Target, a YopX family protein from Streptococcus: MIPKFRVWDESRKIMGEVGKIDYVNRVVYSICNTHNDVCIPFDDSLLMQSTEFKDNCGEDIYVGDIVMLRYNGGEFEYYTVVSSDRDGYRLHNGKHGFLDLDCFSEDCIVRGNVYQDIRLLLESVEE

Starting design, a 91-residue minibinder: SKDAKLEFLLITLYLAFQAFVAQGKASEDEFSELGEKIEAVFPDSEEFQEILSAESNADIFSFDSGFSKPKPSELAREMKEIFEEVIKLLR

Predicted structure:
């Protein structure tokens, strides 16, 4: 399994798919739909690892994503995508423990990520 | 419950902050401080204890720091501010 990443460019405020990570020159090369490869210094890069699972709409799911999921016929609730060595990729909600992503990925709807969209979770507390 | 949602939010922020440390955007001392604050407000959290026991999470990579100090990140700073906001809601 070859890891796949996306990168957030903090300087340009652009998310892109990672094409190459150059440890010698300390840069990340990003591929944008509308641009050729963009060279992003490590200092400006925030990498997010792909789980290689896709959500209900066919969107790639990344570690740190915020997804909506209806568990056991309940209401749609937010979960976050987490990873560990022992348990692989899981969904965390604080209410139903940890759910295996491989079991639920096709029922998820990606809504954002914890680095940029944490206010989705904060707003849900206020309801 | 509201406390359960706030616990979930703090744990989520903790895990996101771990990624900042792994990528040289925050210090290990800052990360340890967040964990201590979660244990102070949720000392019996089974979910947080499970995460701590799995803390050998494979960072698939780590940037060779080459730097003696973490580089500033606006996202990391903002996330820490939200963490503190949530802690205040638990008073």
């Amino acid at each position: 399994m070859i890891p796949k990443f996306r990168v957030w460019d903090e300087s340009r405020k652009i998310m892109g798919e990672v094409g190459k990570i150059d440890y010698v020159n300390r840069v990340v090369y990003s591929i944008c739909n509308t641009h050729n490869d963009v060279c992003i210094p490590f200092d400006d890069s925030l990498l997010m690892q792909s789980t290689e699972f896709k959500d209900n709409c066919g969107e790639d799911i990344y570690v740190g994503d915020i997804v909506m999921l209806r568990y056991n016929g309940g209401e749609f609730e937010y979960y976050t995508v987490v990873s560990s060595d022992r348990d692989g990729y899981r969904l965390h909600n604080g209410k139903h423990g940890f759910l295996d992503l491989d079991c639920f990925s096709e029922d998820c709807i990606v809504r954002g990520n914890v680095y940029q969209d944490i206010r989705l979770l904060l707003e849900s507390v206020e309801e | 419950s509201k406390d359960a949602k706030l616990e979930f939010l703090l744990i989520t922020l903790y895990l996101a902050f771990q990624a900042f440390v792994a990528q040289g955007k925050a210090s290990e001392d800052e990360f340890s401080e967040l964990g201590e604050k979660i244990e102070a407000v949720f000392p019996d959290s089974e979910e947080f204890q499970e995460i701590l026991s799995a803390e050998s999470n494979a960072d698939i990579f780590s940037f060779d720091s080459g730097f003696s100090k973490p580089k500033p990140s606006e996202l990391a700073r903002e996330m820490k501010e939200i963490f503190e906001e949530v802690i205040k809601l638990l008073r």

The binder's first helix lies along a largely nonpolar stretch of the target that includes L46, L47, T80, V114, Y115, I118, L121 and V125. Its third helix meets target H92 and F98, its fourth approaches target Y115, and its loops reach the segment around target F42 and D43. All structures and binding effects here are computed, so however reasonable they seem, none is a measurement. Each mutant is built on and compared with the reference, the best design so far, beginning with the starting design.

Problem: What does K25A/E74Y do to binding?

Solution: The mutant is predicted to bind more weakly. Binder K25, in a loop, hydrogen-bonds to the backbone of target F42, D43 and S45, which alanine's side chain cannot do. Y74 in helix 4 gains contact with target E10 and K13, but apparently too little to compensate.

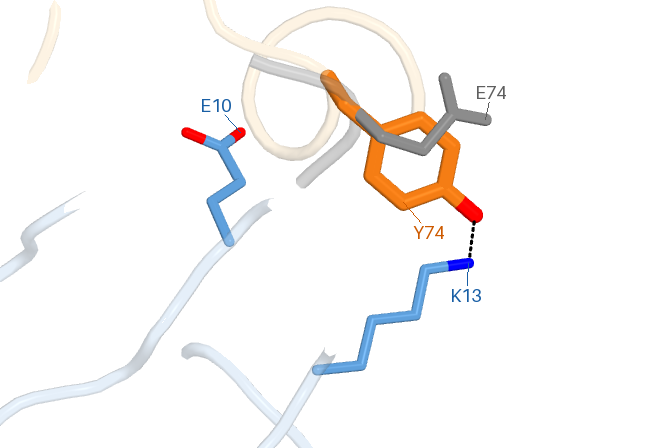
E74Y beside target E10 and K13, with the old side chain gray, the new one orange and target residues blue. Each close-up shows one of several predicted models, with close polar atoms joined by dashes; a bond that most other predictions lack is treated as absent in the text.

Problem: How does E50Y/S62W compare with the reference?

Solution: Predicted binding is about the same, so the reference stays. In helix 3, Y50 keeps contact with target F98 but gives up both a salt bridge to R90 and a like-charge encounter with D87, changes that may cancel. Binder loop position 62 makes no lasting contact as serine or tryptophan.

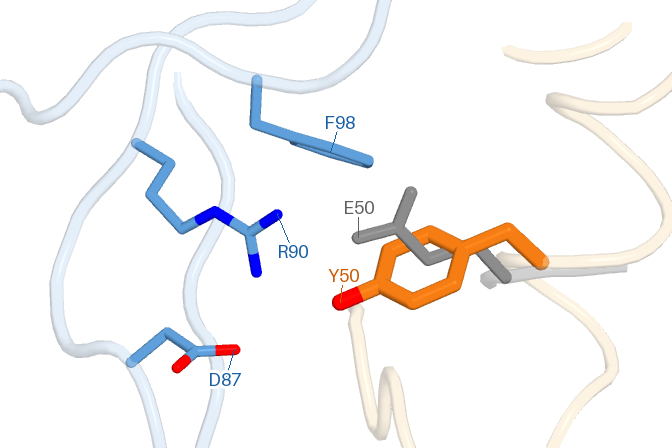
E50Y with target D87, R90 and F98.

Problem: What follows from Q23M/E47K?

Solution: Much weaker binding is predicted. Binder Q23, late in helix 1, hydrogen-bonds to the backbone of target L47. Methionine lacks the amide for this and touches only target L46. In helix 3, K47 leaves target H92 for the backbone of G94. Either loss could contribute.

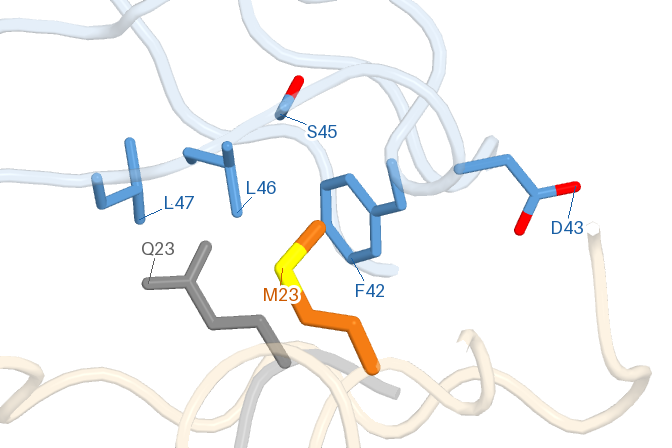
Q23M with target F42, D43, S45, L46 and L47.

Problem: What is the effect of F8S/E47F?

Solution: This pair is predicted to bind more weakly. The binder's F8 ring in helix 1 nestles among target Y79, T80, H92, N93 and L121. Serine offers backbone hydrogen bonds to target N93 and G94 but cannot fill that space. Binder F47 shifts from target H92 to G94, G97 and F98, which seems not to repay the loss.

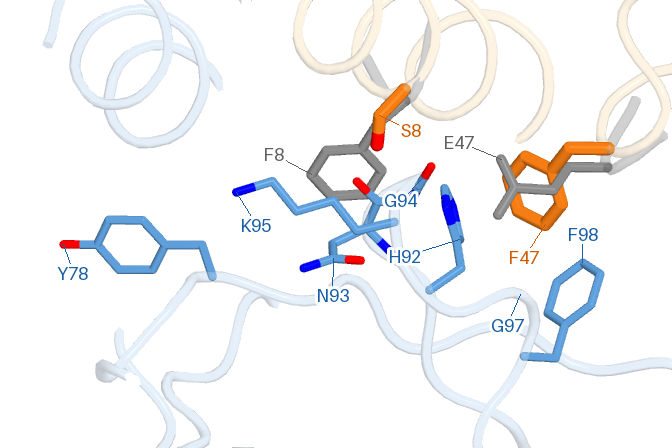
F8S and E47F with target Y78, H92, N93, G94, K95, G97 and F98.

Problem: How does L9W/T12L fare?

Solution: It is predicted to bind far more weakly. Both edits enlarge side chains on the contact face of helix 1. W9 trades target I118 for V125, and L12 trades target V114 and L121 for I118. Binder F8 and A16 also lose contacts, suggesting that the extra bulk unseats the helix.

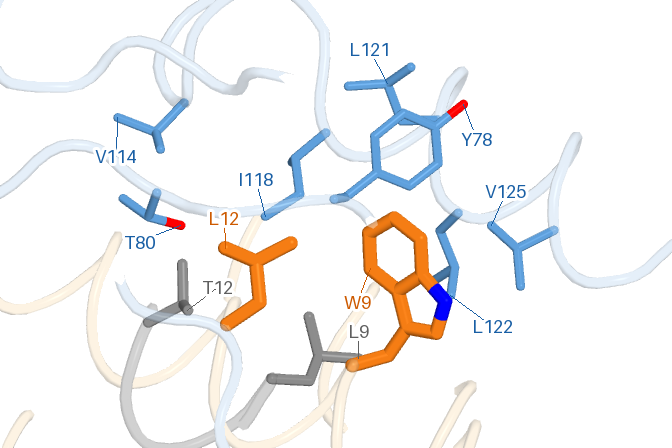
L9W and T12L with target Y78, T80, V114, I118, L121, L122 and V125.

Problem: What happens with F20R/S73A?

Solution: Predicted binding is much weaker. Binder F20 in helix 1 rests against target L46 and Y115. Arginine forms a salt bridge with target E10 but loses Y115, while A73 removes a loop hydrogen bond to E10. A charged chain is probably a poor substitute for the ring, though the edits cannot be separated.

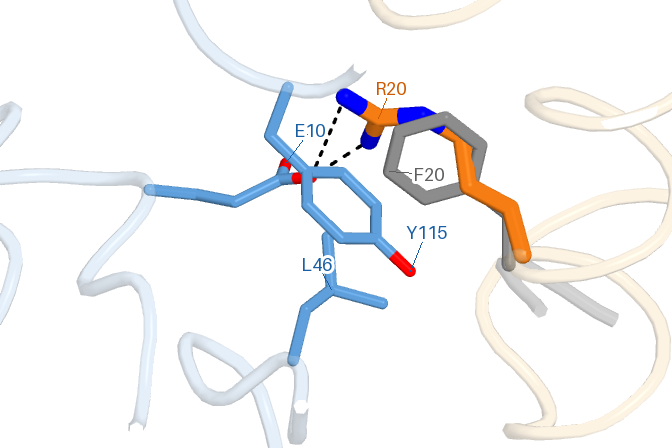
F20R with target E10, L46 and Y115.

Problem: What about A19I/F20K?

Solution: This mutant, too, is predicted to bind far more weakly. K20 pairs with target E10 but leaves L46 and Y115, and neighbouring I19, though larger than alanine, only grazes Y115. Both positive replacements of binder F20 accompany large losses, suggesting that its nonpolar contact outweighs a salt bridge.

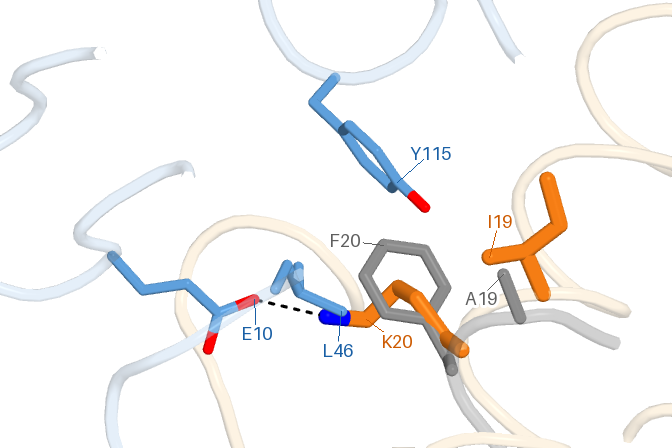
F20K and A19I with target E10, L46 and Y115.

Problem: How does I51L/N57R affect binding?

Solution: Little change is predicted, and neither edit is kept. In helix 3, leucine meets target F98 as its isomer isoleucine does. Loop residue R57 hydrogen-bonds to target S83, but through backbone atoms alone, so the bond makes no direct use of the new side chain.

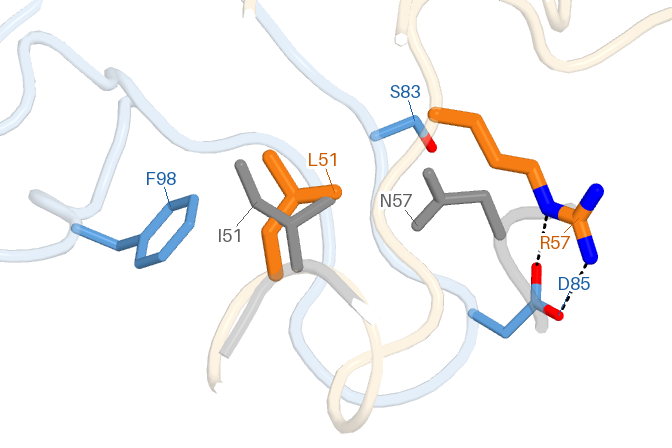
N57R and I51L with target S83, D85 and F98, the old binder overlaid on the new pose.

Problem: What is expected of L15S/K25E?

Solution: Far weaker binding is predicted, and the binder cannot be placed reliably, so the new contacts are unknown. In the reference, L15 of helix 1 only brushes target V82. Glutamate cannot donate binder K25's hydrogen bonds and may be repelled by target D43, while losing leucine could also loosen the binder's fold.

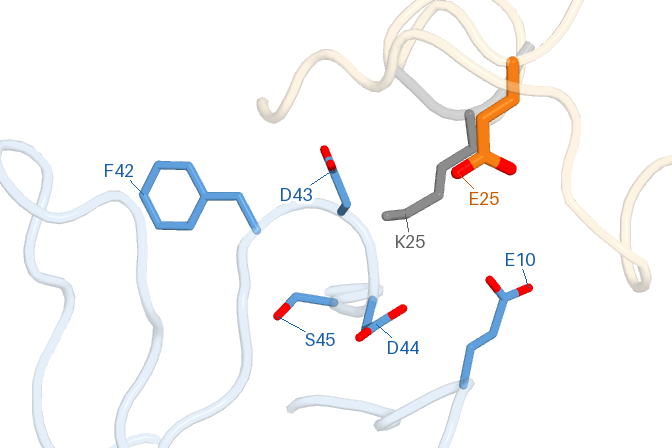
K25E with target E10, F42, D43, D44 and S45.

Problem: What does T12S/E47D do?

Solution: The mutant is predicted to bind more tightly and becomes the reference. Each side chain loses a carbon. In helix 1, S12 exchanges threonine's nonpolar contacts for a hydrogen bond to target T80. In helix 3, D47 hydrogen-bonds to target H92 and touches F98. Short polar groups may suit these spots, though neither edit is tested alone.

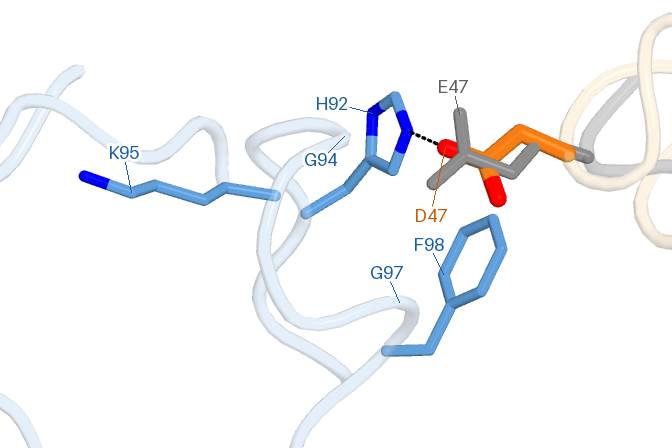
E47D with target H92, G94, K95, G97 and F98.

Problem: How does K5F/F8H compare with this reference?

Solution: The two are predicted to bind about equally, so the reference stands. Binder F5 loses lysine's hydrogen bond to the target S124 backbone. H8 keeps most of phenylalanine's neighbours and hydrogen-bonds to target T80 and the H92 backbone. Set beside F8S, this suggests that a ring matters here, even a polar one.

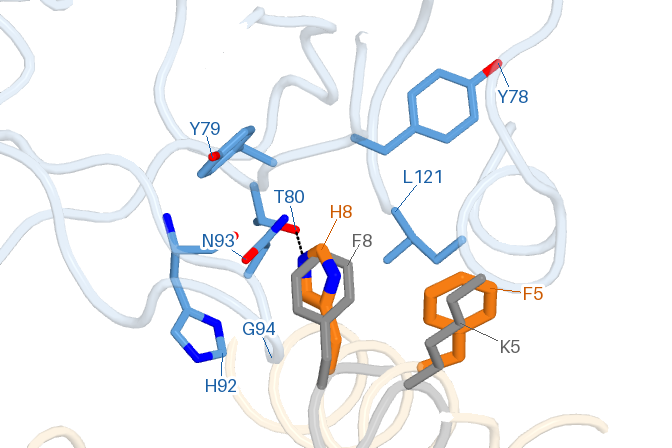
F8H and K5F with target Y78, Y79, T80, H92, N93, G94 and L121.

Problem: What results from Q23R/L75S?

Solution: Binding is predicted to be far weaker. Like methionine earlier, R23 touches target L46 and loses the hydrogen bond to the L47 backbone, hinting that glutamine's length and amide fit particularly well. In helix 4, S75 also gives up leucine's contacts with target W8 and Y115 and meets E10 instead.

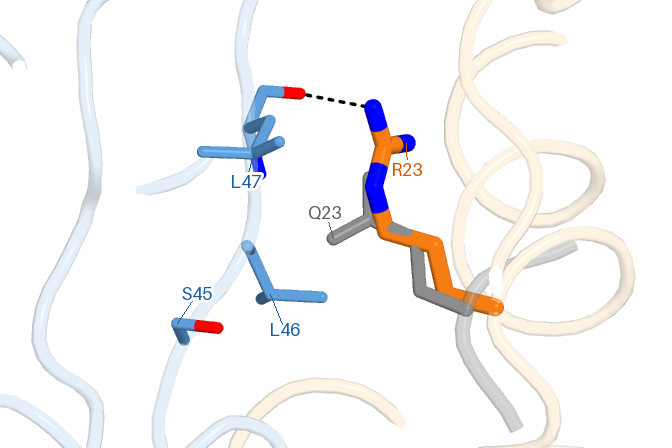
Q23R with target S45, L46 and L47.

Problem: Does S56A/F63M change anything?

Solution: Predicted binding is essentially unchanged, and the edits are set aside. Both lie in binder loops. M63 covers target F42 and L47 as phenylalanine does, so a flexible nonpolar chain seems adequate. Binder S56 only skims target S83 and S84, leaving little for alanine to lose.

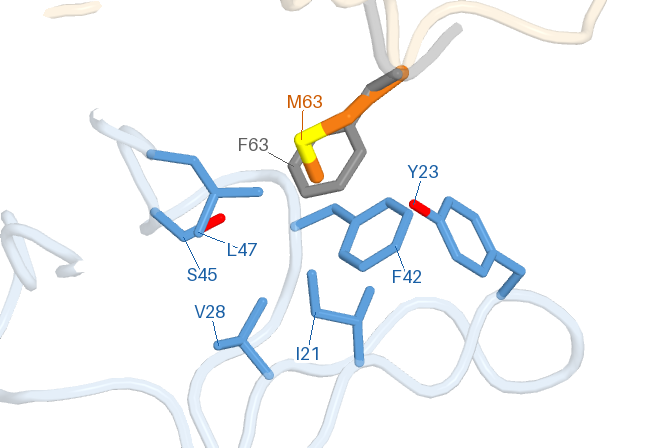
F63M with target I21, Y23, V28, F42, S45 and L47.

Problem: And F63I/F67Q?

Solution: Again the prediction is level with the reference, which stays. Binder I63 retains target F42 but not L47, supporting the idea that this spot accepts several nonpolar shapes. Loop position 67 has no persistent target contact before or after.

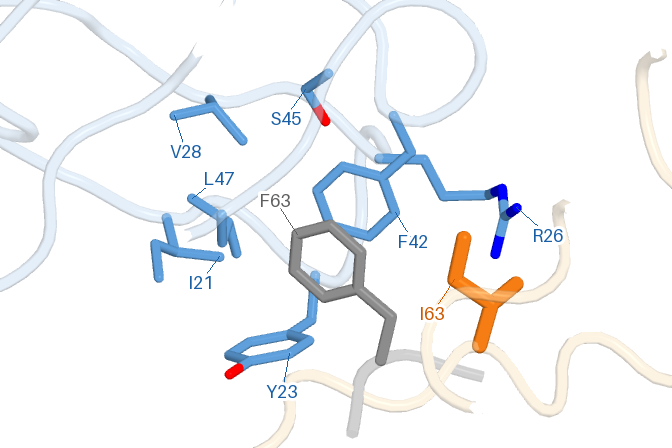
F63I with target I21, Y23, R26, V28, F42, S45 and L47.

Problem: Where does K25L/L75Q stand?

Solution: It is predicted to bind more weakly. L25 touches target E10 but cannot make lysine's backbone hydrogen bonds, and nearby binder Q23 loses its hold on target L47. Q75 swaps nonpolar contact with target W8 and Y115 for a hydrogen bond to the Y115 backbone. Alanine, glutamate and leucine all appear in weaker mutants, pointing to a need for K25.

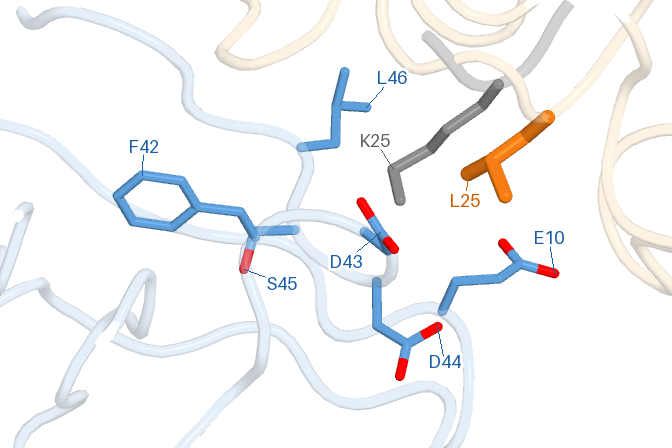
K25L with target E10, F42, D43, D44, S45 and L46.

Problem: What is the outcome of D64N/E74N?

Solution: No real shift in binding is predicted, so the reference holds. Neutralizing binder D64, in a loop, and E74, in helix 4, removes salt bridges to target R26 and K13. N74 makes a backbone hydrogen bond with target E10. Perhaps water competes with these charge pairs, leaving them little net value.

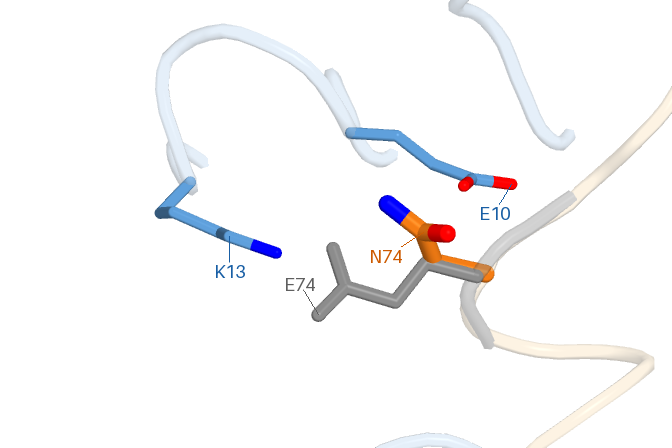
E74N with target E10 and K13.

Problem: How does E55F/N57F perform?

Solution: It is predicted to bind more tightly and takes over as the reference. F55, at the end of helix 3, lies against target S84, where glutamate has no stable partner. Loop residue F57 makes no lasting target contact. The added surface may help, but other contacts are lost, and the contacts do not fully explain the gain.

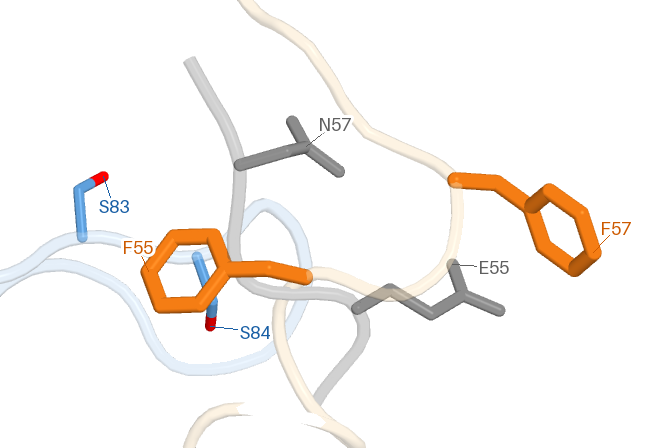
N57F and E55F with target S83 and S84, the old binder overlaid on the new pose.

Problem: What does F55Y/L75S do?

Solution: Predicted binding stays about the same, and the edits are not adopted. Y55 keeps target S84, adds V82 and F98, and hydrogen-bonds to R90. Binder S75 trades target Y115 for a hydrogen bond to E10. Gains and losses may offset, or L75S may be mild, which would implicate Q23R in the earlier Q23R/L75S drop.

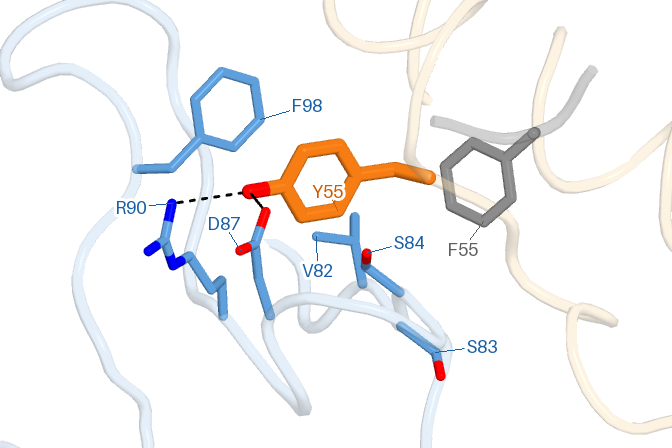
F55Y with target V82, S83, S84, D87, R90 and F98, the old binder overlaid on the new pose.

The best design carries T12S/E47D/E55F/N57F. It is predicted to bind more tightly than the starting design, with a confidently modelled interface.

Final design: SKDAKLEFLLISLYLAFQAFVAQGKASEDEFSELGEKIEAVFPDSEDFQEILSAFSFADIFSFDSGFSKPKPSELAREMKEIFEEVIKLLR

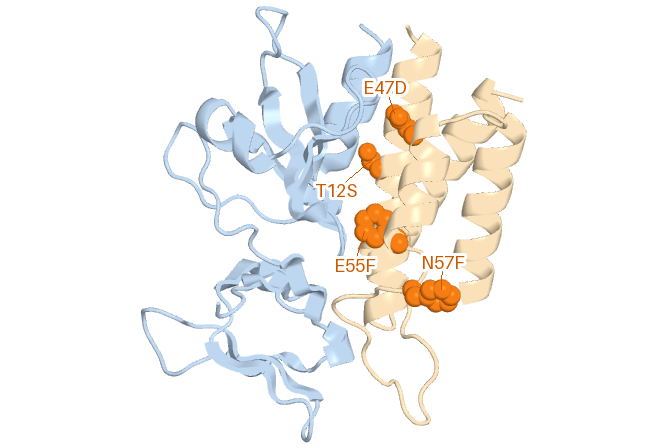
The final complex, with the target pale blue, the binder pale orange and side chains that differ from the start as orange spheres.

The predictions favor a binder whose first helix fits the target closely: a ring at position 8 near target T80 and H92, leucine at 9 against target I118 and L122, a small residue at 12, and phenylalanine at 20 against target L46 and Y115. They also favor binder Q23 and K25, which hydrogen-bond to the target backbone at L47 and at F42, D43 and S45. Helix 3 does well with aspartate at 47 beside target H92 and an aromatic ring at 55 beside target S84. Binder position 63 accepts varied nonpolar side chains, and the salt bridges from 64 and 74 appear dispensable.

Since every edit comes paired with another, these preferences are inferences. The predictions argue against adding bulk at binder positions 9 and 12, shrinking 8 to serine, putting a positive charge at 20, or giving up the hydrogen bonds from Q23 and K25.